# Designing a minibinder against an Rrf2 family protein

The target is an Rrf2 family protein from the Bacteroidota/Chlorobiota group.

Target sequence: MAYTLSYSKAILVLIFISDKIRRGETDYISTKIMSELLNIPRPTLSVILSNLMRAGILQTKEGANGGVRMAKTEENITLLDILTAIESEKPLFQTDIELNVSGNRPDNAKRVVGEKLKAAEATLKEELRRTTLRDILNSM

Starting minibinder: DREFLRAIEEFFEEIERRGEDGSPEDFMRLFERYAKRDPRLGRIKQRVERENPGLSEEDIFVLTFEVLARILRRARAAQ

This is the structural model for those sequences.
Amino acid sequence: MAYTLSYSKAILVLIFISDKIRRGETDYISTKIMSELLNIPRPTLSVILSNLMRAGILQTKEGANGGVRMAKTEENITLLDILTAIESEKPLFQTDIELNVSGNRPDNAKRVVGEKLKAAEATLKEELRRTTLRDILNSM
Amino acid sequence: DREFLRAIEEFFEEIERRGEDGSPEDFMRLFERYAKRDPRLGRIKQRVERENPGLSEEDIFVLTFEVLARILRRARAAQ
């Protein structure tokens, strides 16, 4: 699946961080503890955290044994923001397929398939934009 | 294979020794060093690449690490 390898894990990571900090248990969350509790291998977690930090959603404590905390409020983080952080700006469906045939029908088929997949992607992204991390936390 | 399981264990133990702030690039470089010593680690990555054409290098490493972790977890559960 082109866009879901780490997406659900990234959402759960953010829920975990937000919940632990909100409960006053710590100011920064250890990546080792997250890896153990969430059952995410350390290297995989490092990729997730790096992407979320690059997107401005998380920040790290400076130093070798820091941790992470939220860098934005939960109400300003949509599920689409998290998807964009994990998958960047690349399309969710690959539609620029090279065919060994040309002509009116193959060219129209490529165009129509591309149009339908882009519309489906836009609908999916619009749905993800409607839910914030705060909405999820309030439903727990 | 016990030798392979030990190689996987050593890799993850070194990850633990590097502390909280390891970057994805650090872990990828570490994996490559261990794969030079034990080619079976590299073959796991190569298999992931063959089975998942078109994935980014970063996603290939994510899958490779998950495969290795699963192998180790299953071996420990069988003991």
């Amino acid at each position: 699946m082109a866009y879901t390898l780490s997406y659900s894990k990234a959402i759960l990571v953010l829920i975990f961080i937000s919940d632990k900090i909100r409960r006053g248990e710590t100011d920064y969350i250890s990546t080792k503890i997250m890896s153990e509790l969430l059952n995410i291998p350390r290297p995989t977690l490092s990729v997730i955290l790096s992407n979320l930090m690059r997107a401005g959603i998380l920040q790290t404590k400076e130093g070798a044994n820091g941790g992470v905390r939220m860098a934005k409020t939960e109400e300003n983080i949509t599920l689409l923001d998290i998807l964009t952080a994990i998958e960047s700006e690349k399309p969710l469906f690959q539609t620029d397929i090279e065919l060994n045939v040309s002509g009116n029908r193959p060219d129209n088929a490529k165009r129509v398939v591309g149009e339908k997949l882009k519309a489906a992607e836009a609908t999916l992204k619009e749905e993800l934009r409607r839910t914030t991390l705060r909405d999820i936390l309030n439903s727990m | 294979d016990r030798e392979f399981l030990r190689a996987i264990e050593e890799f993850f133990e070194e990850i633990e020794r590097r502390g909280e702030d390891g970057s994805p690039e650090d872990f990828m470089r570490l994996f490559e060093r261990y794969a030079k010593r034990d080619p079976r680690l590299g073959r796991i990555k190569q298999r992931v690449e063959r089975e998942n054409p078109g994935l980014s290098e970063e996603d290939i490493f994510v899958l490779t690490f998950e495969v290795l972790a699963r192998i180790l977890r299953r071996a420990r559960a069988a003991q």

All structures and binding effects here are predicted by a model, and experiments might show something different.

1. What does F65W+E66A do to the starting binder, whose fourth helix rests Phe65 against the target's Pro43 and forms a salt bridge from Glu66 to the target's Lys9? The predicted effect is negative, and the starting design remains the current lead. The model cannot place the variant reliably, so its contacts are unknown. Tryptophan may be too bulky here, and alanine cannot pair with lysine, but either replacement could be responsible.

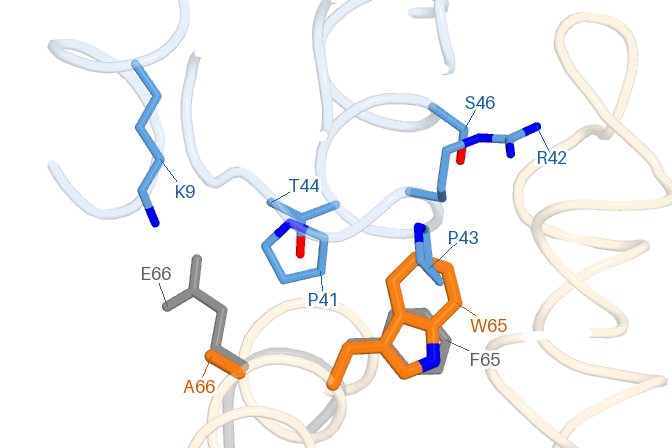
F65W+E66A overlaid on the earlier design's pose near the target's Lys9 and Pro43, with old side chains in gray, new ones in orange and target residues in blue. Throughout, dashed lines are the polar contacts of just the one model drawn; a bond that most other predictions lack is treated as absent in the text.

2. How does F27R+R73A fare, given that the binder's Phe27, in helix 2, lies against the target's Pro43 and Ser46, while Arg73, in helix 4, only grazes the target's Asn39? This variant is a poorer predicted binder, with no dependable docked position. Trading an aromatic ring for a positive charge near the target's Arg42 is a plausible cause, although a contribution from R73A cannot be excluded.

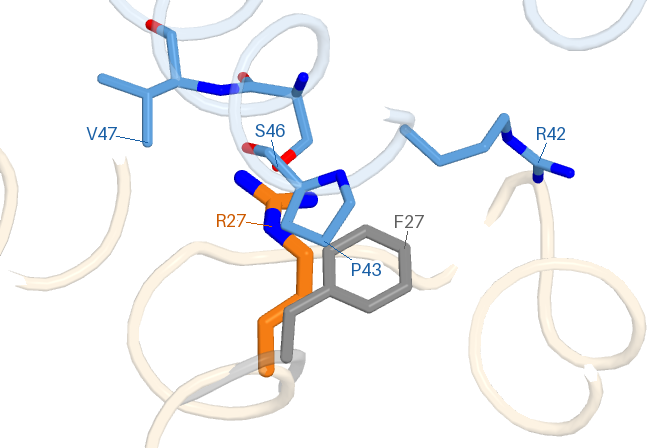
F27R overlaid on the earlier design's pose, with the target's Arg42, Pro43, Ser46 and Val47.

3. What happens with E66V alone, which replaces the binder's salt-bridge partner for the target's Lys9? Predicted affinity falls, and the placement is again uncertain. As with alanine in trial 1, the negative charge is gone, which suggests that the pairing helps hold the starting design. Valine's branched side chain is also a less comfortable fit for a helix.

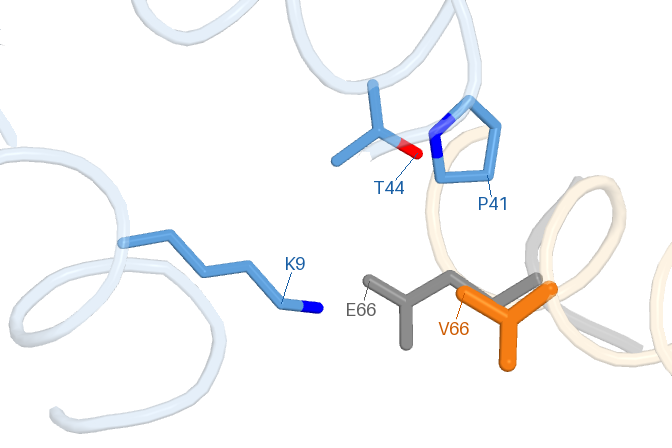
E66V overlaid on the earlier design's pose, with the target's Lys9, Pro41 and Thr44.

4. What follows from P24R, where the binder's Pro24 sits at the start of helix 2 against the target's Ser46, Val47 and Ser50? The replacement is predicted to be damaging, and no trustworthy arrangement of the complex emerges. Proline is compact and suits the first turn of a helix, so a long, flexible arginine may spoil both the local shape and the close fit to the target.

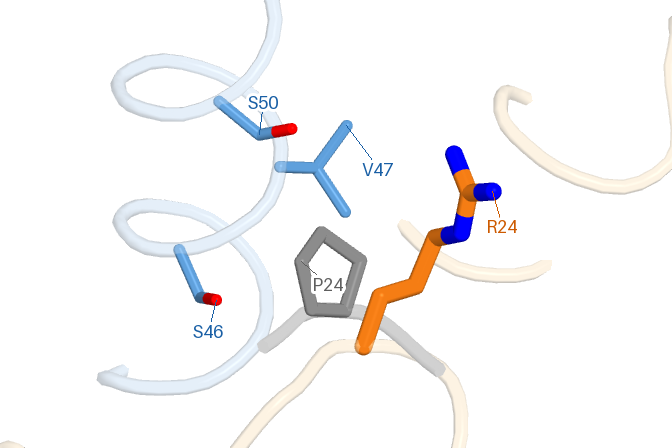
P24R beside the target's Ser46, Val47 and Ser50.

5. How does the binder respond to E20Y, when its loop residue Glu20 hydrogen-bonds to the target's Ser30 and Thr31 and to the backbone of Thr31 and Lys32? The predicted effect is about neutral, and the current lead stays. The model is unsure where this variant sits, however, so the result is weak evidence that tyrosine can stand in for glutamate.

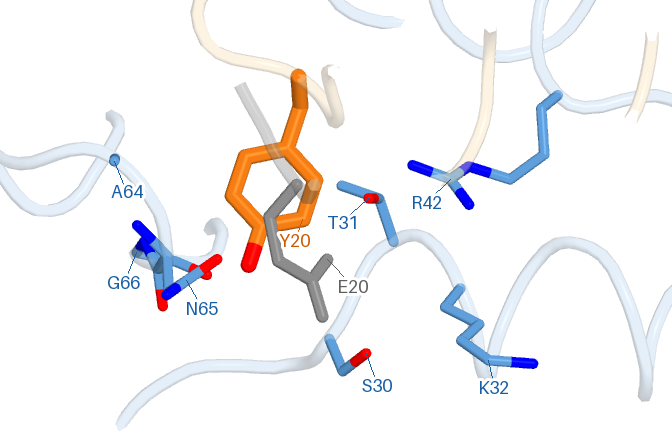
E20Y overlaid on the earlier design's pose, with the target's Ser30, Thr31, Lys32 and Ala64.

6. What comes of L55A, in the binder loop before helix 4, where Leu55 has no consistent contact with the target? The predicted effect is positive, and this variant becomes the current lead. Ala55 touches the target's Met1. Elsewhere, the binder's Phe12 meets the target's Pro43, its Glu66 meets Pro41, and its Asp21 hydrogen-bonds to the backbone of Gly63. Such scattered gains suggest that a smaller side chain lets the whole binder settle a little differently.

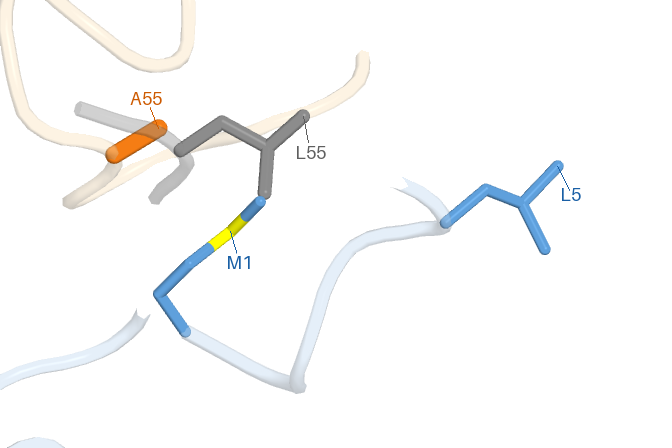
L55A with the target's Met1 and Leu5.

7. Does R18M matter, given that the binder's Arg18, in the loop after helix 1, makes no lasting contact with the target? It is predicted to be tolerated, with no real gain, and is not kept. Met18 also stays clear of the target, which probably explains why losing the charge changes so little.

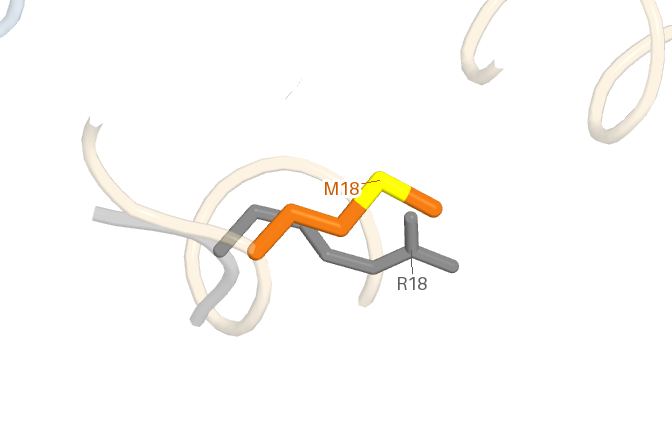
R18M, with no target residue close enough to be drawn.

8. What is the effect of G22A+D59Q? The binder's loop residue Gly22 brushes the target's Ser46, while Asp59, in helix 4, forms a salt bridge with the target's Lys90 but lies near the like-charged Glu87. Predicted affinity rises, and both replacements enter the current lead. Ala22 lightly touches the target's Arg42 and Ser46, and Gln59 its Thr4 and Glu87. The backbones of the binder's Arg18 and Glu20 gain hydrogen bonds to the target's Arg42 and Thr31 respectively, and Glu20 shifts its packing from Thr31 to Lys32. The binder's Phe12 leaves the target's Pro43, and its Glu16 loses a salt bridge to Arg42. Relief of charge repulsion may outweigh the lost pairing with Lys90, or alanine may steady the loop; the trial cannot separate the two.

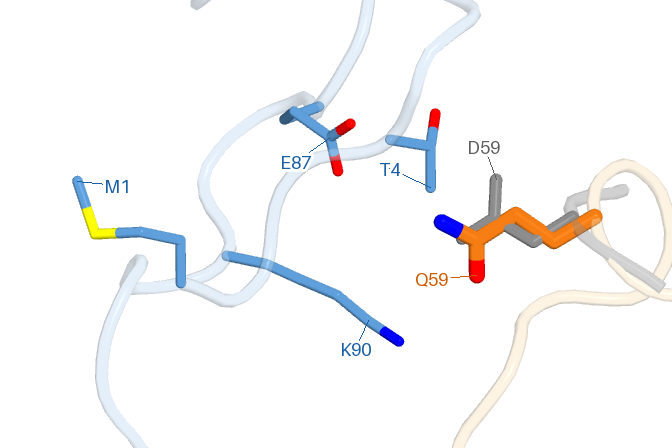
D59Q with the target's Met1, Thr4, Glu87 and Lys90.

9. Where does E20H+D21T leave the design, with the binder's Glu20 bonded into the target's Ser30–Lys32 stretch and its Asp21 just reaching the target's Gly63? The variant is much less likely to bind, by the model. His20 touches the target's Ser30 and Gly66 and hydrogen-bonds to the backbone of Ala64, while Thr21 lies against the target's Glu62. These contacts apparently cannot make up for glutamate's hydrogen-bond network. Still, two acidic residues are removed together, and tyrosine at position 20 was roughly neutral in an earlier design, so the loss cannot be assigned to E20H alone.

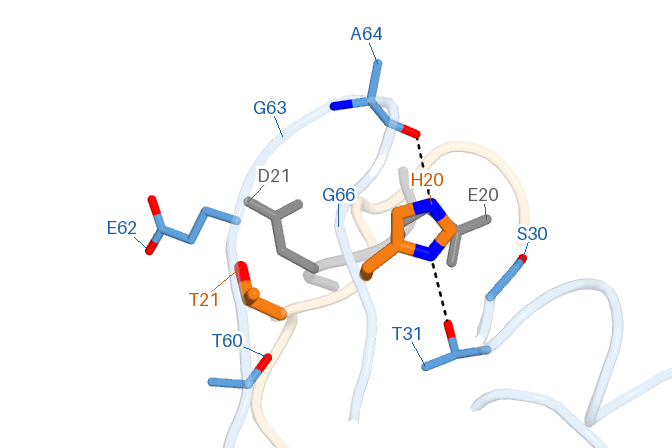
E20H+D21T with the target's Ser30, Thr31, Glu62, Ala64 and Gly66.

10. What about F27L+Q59M, where the binder's Phe27 covers the target's Arg42, Pro43 and Ser46, and its Gln59 skims the target's Thr4 and Glu87? Predicted affinity falls sharply, and the model finds no convincing placement. Leucine is hydrophobic but lacks the flat face that phenylalanine can present to proline and arginine. That would fit trial 2, though putting a nonpolar methionine among charged target residues may also contribute.

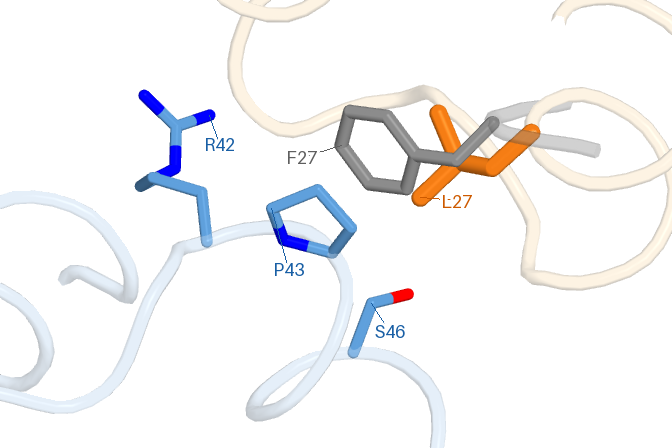
F27L with the target's Arg42, Pro43 and Ser46.

11. How does P24A+Q59E compare with the current lead, whose Pro24 contacts the target's Ser46, Val47 and Ser50 and whose Gln59 is at the edge of the target's Thr4 and Glu87? The pair is predicted to be damaging. Ala24 keeps the contacts with Ser46 and Val47 but misses Ser50. Glu59 restores the salt bridge to the target's Lys90 along with the like-charge encounter with Glu87, and the binder's Glu20 regains its packing against the target's Thr31. Either the reduced fit at position 24 or the renewed repulsion could explain the decline.

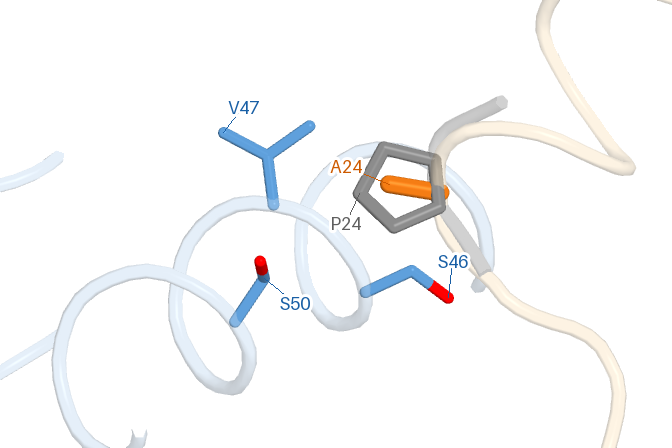
P24A with the target's Ser46, Val47 and Ser50.

12. What does F65Y bring, adding a hydroxyl to the binder ring that lies against the target's Pro41 and Pro43? It is predicted to be advantageous and joins the current lead. Tyr65 touches the same prolines and shows no new hydrogen bond, so the contacts do not explain the gain. Tyrosine's more electron-rich ring may simply sit better against proline.

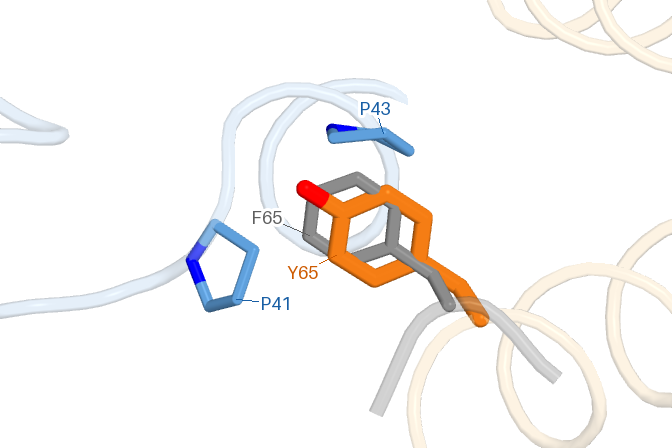
F65Y with the target's Pro41 and Pro43.

13. What results from G19D+S23Y, in the binder loop where the Gly19 backbone hydrogen-bonds to the target's Arg42 and Ser23 grazes the target's Ser46? The variant is a poorer predicted binder. Asp19 keeps the backbone bond but forms no salt bridge with Arg42, and Tyr23 makes only the same faint contact as serine. The binder's Glu20 loses a hydrogen bond to the target's Thr31, hinting that one or both replacements disturb the loop.

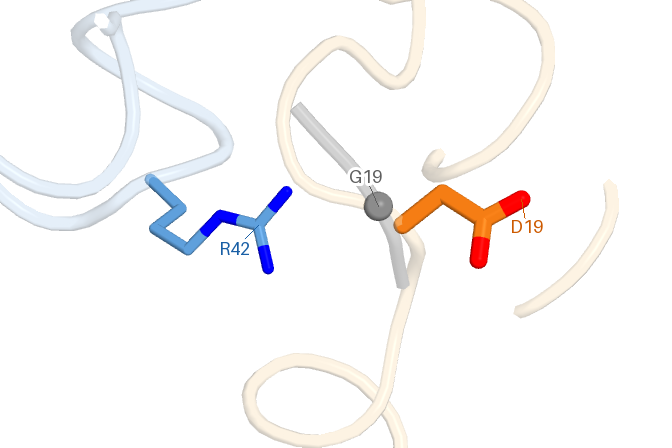
G19D with the target's Arg42.

14. How does R18M+R76L turn out, now that the binder's Arg18 bonds through its backbone to the target's Arg42, while Arg76, in helix 4, has no regular target contact? Predicted affinity is essentially unchanged, and neither replacement is kept. The Met18 backbone bonds to the target's Lys32 as well as Arg42, the binder's Ile15 adds a backbone bond to Arg42, and Leu76 remains away from the interface. Position 18 seems to work through its main chain, which methionine supplies equally well.

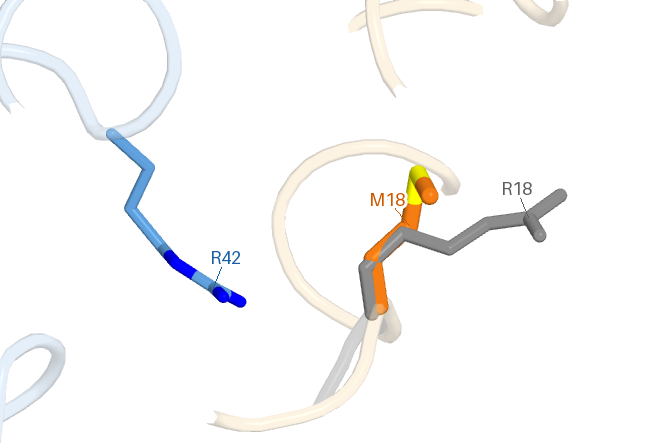
R18M with the target's Arg42.

15. What happens when P24N+F27D puts polar groups in the binder's helix 2, where Pro24 meets the target's Ser46, Val47 and Ser50 and Phe27 meets its Arg42, Pro43 and Ser46? The predicted effect is strongly negative. Asn24 stays against Ser46 and Val47 and hydrogen-bonds to Ser50, and Asp27 forms a salt bridge with Arg42. The binder's Ile15 and Gln59 also gain hydrogen bonds, to the target's Arg42 and Ile86 backbone respectively. However, the ring's cover over Pro43 and Ser46 is gone, the binder's Arg18 lets go of Arg42, and its Glu20 leaves the target's Ser30. New polar bonds, which must compete with water, probably cannot repay the lost nonpolar fit.

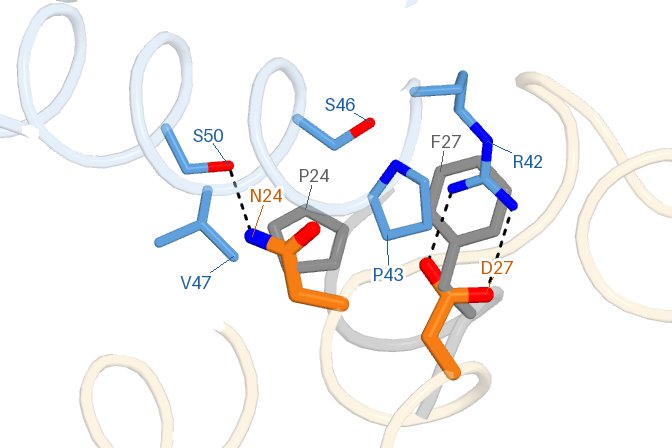
P24N+F27D with the target's Arg42, Pro43, Ser46, Val47 and Ser50.

16. Does S56D make a difference, in the binder loop before helix 4, where Ser56 has no persistent target contact? The predicted effect is negligible, so the current lead stands. Asp56 just reaches the target's Lys90 without forming a salt bridge, and such a glancing approach of opposite charges is probably worth little.

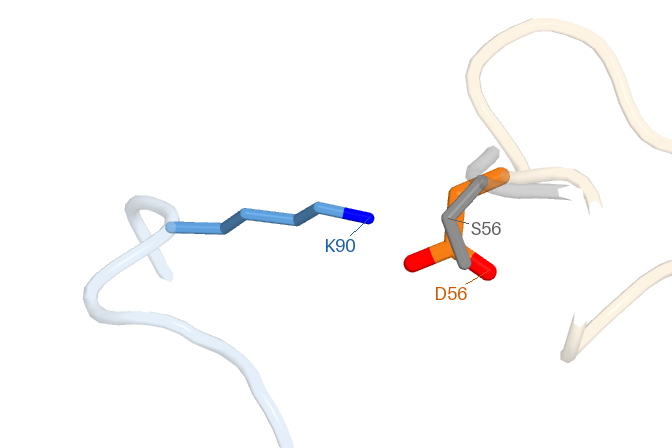
S56D with the target's Lys90.

17. What does I15A+G19P do, given that the binder's Ile15, in helix 1, leans on the target's Arg42 and Pro43, and its Gly19 backbone bonds to Arg42? The variant is more likely to bind, by the model, and becomes the current lead. Ala15 touches only Pro43, Pro19 preserves the backbone bond, and the binder's Glu16 gains a backbone bond to Arg42. Alanine may leave room for the arginine to reach the binder's carbonyl groups, while proline may hold the loop in a receptive shape. Neither replacement is tested alone.

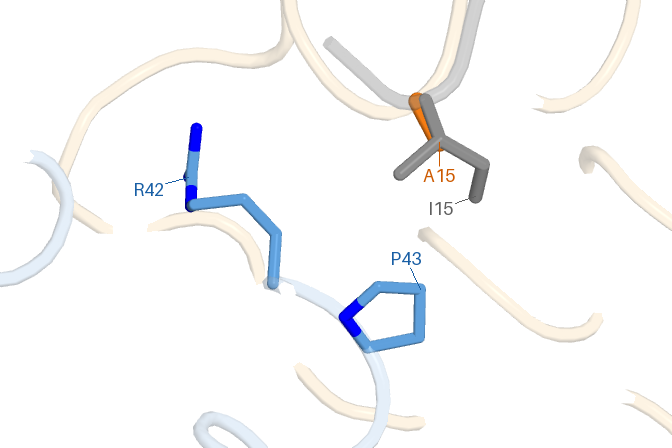
I15A with the target's Arg42 and Pro43.

18. How does R17A+R18M fare, when the binder's Arg17, at the end of helix 1, has no stable target contact and its Arg18 uses its backbone to hold the target's Arg42? The pair is predicted to be tolerated but offers no advantage and is set aside. Ala17 brushes the target's Lys32, and the Met18 backbone bonds to Lys32 and Arg42. As in trials 7 and 14, the arginine side chain at position 18 appears dispensable.

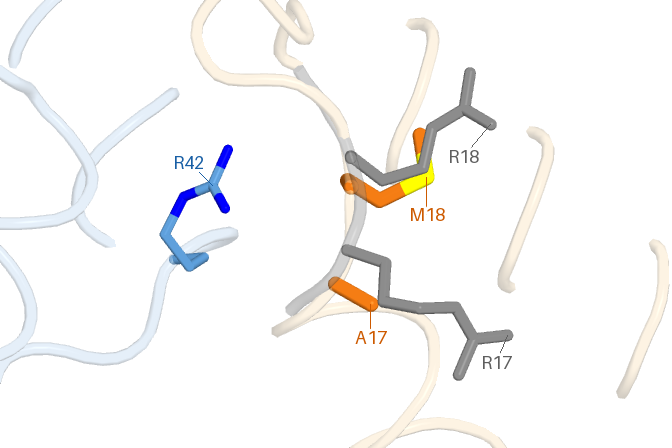
R17A+R18M with the target's Arg42.

19. What is the effect of R6A, early in the binder's helix 1, where Arg6 makes no sustained contact with the target? Predicted affinity holds about level, and the current lead is retained. Ala6 is likewise out of contact, and alanine suits a helix, so there is probably little to gain or lose.

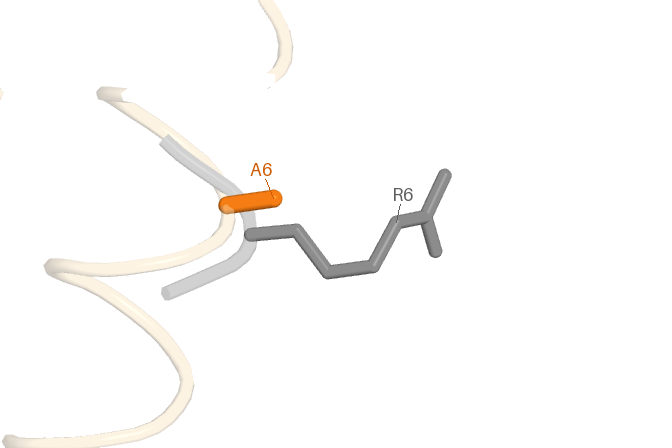
R6A, with no target residue near enough to be drawn.

The best design overall comes from trial 17 and carries I15A+G19P+G22A+L55A+D59Q+F65Y. It is a far better predicted binder than the starting design, and the model is confident about its interface.

Final sequence: DREFLRAIEEFFEEAERRPEDASPEDFMRLFERYAKRDPRLGRIKQRVERENPGASEEQIFVLTYEVLARILRRARAAQ

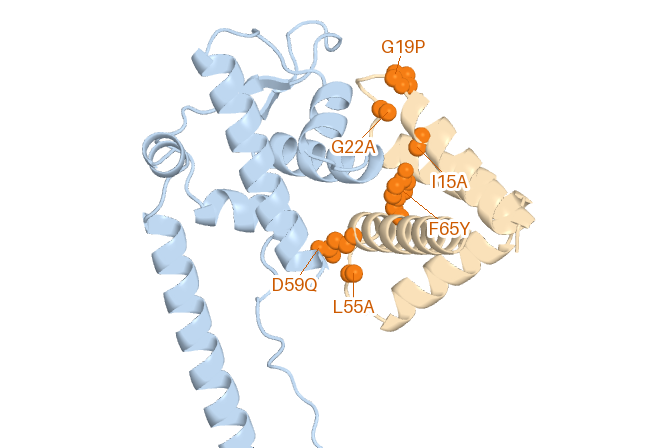
The final complex, with the target in pale blue, the binder in pale orange and side chains that differ from the start as orange spheres.

The predictions favor a close, largely nonpolar fit along the target's Pro41–Ser50 stretch. The binder's Ala15, Phe27, Phe61 and Tyr65 surround the target's Pro43, its Pro24 meets Ser46, Val47 and Ser50, and its Val62 covers Thr44 and Val47. Tyrosine is preferred to phenylalanine at binder position 65. Every variant that replaces Pro24 or Phe27 is a poorer predicted binder, though most carry a second replacement, so a compact proline and an aromatic ring are the best-supported choices there.

Around this core, the model favors backbone hydrogen bonds from binder positions 16, 18 and 19 to the target's Arg42, with a small Ala15 and a rigid Pro19 as a pair, and Glu20 bonding to the target's Ser30 and Thr31. At the other edge, it favors a small Ala55 and, introduced together with Ala22, a neutral Gln59, which in the final design hydrogen-bonds to the target's Glu87. The binder's Glu58 pairs with the target's Arg54, and its Gly54 backbone bonds to Lys90.

The predictions argue against charged side chains at binder positions 24 and 27, against replacing Glu20 and Asp21 together, and, more tentatively, against an acid at position 59. Removing Glu66 calls for caution, since doing so is predicted to damage the starting design, although its salt bridge is not among the final contacts. The side chains tried at binder positions 6, 17, 18, 56 and 76 make little predicted difference.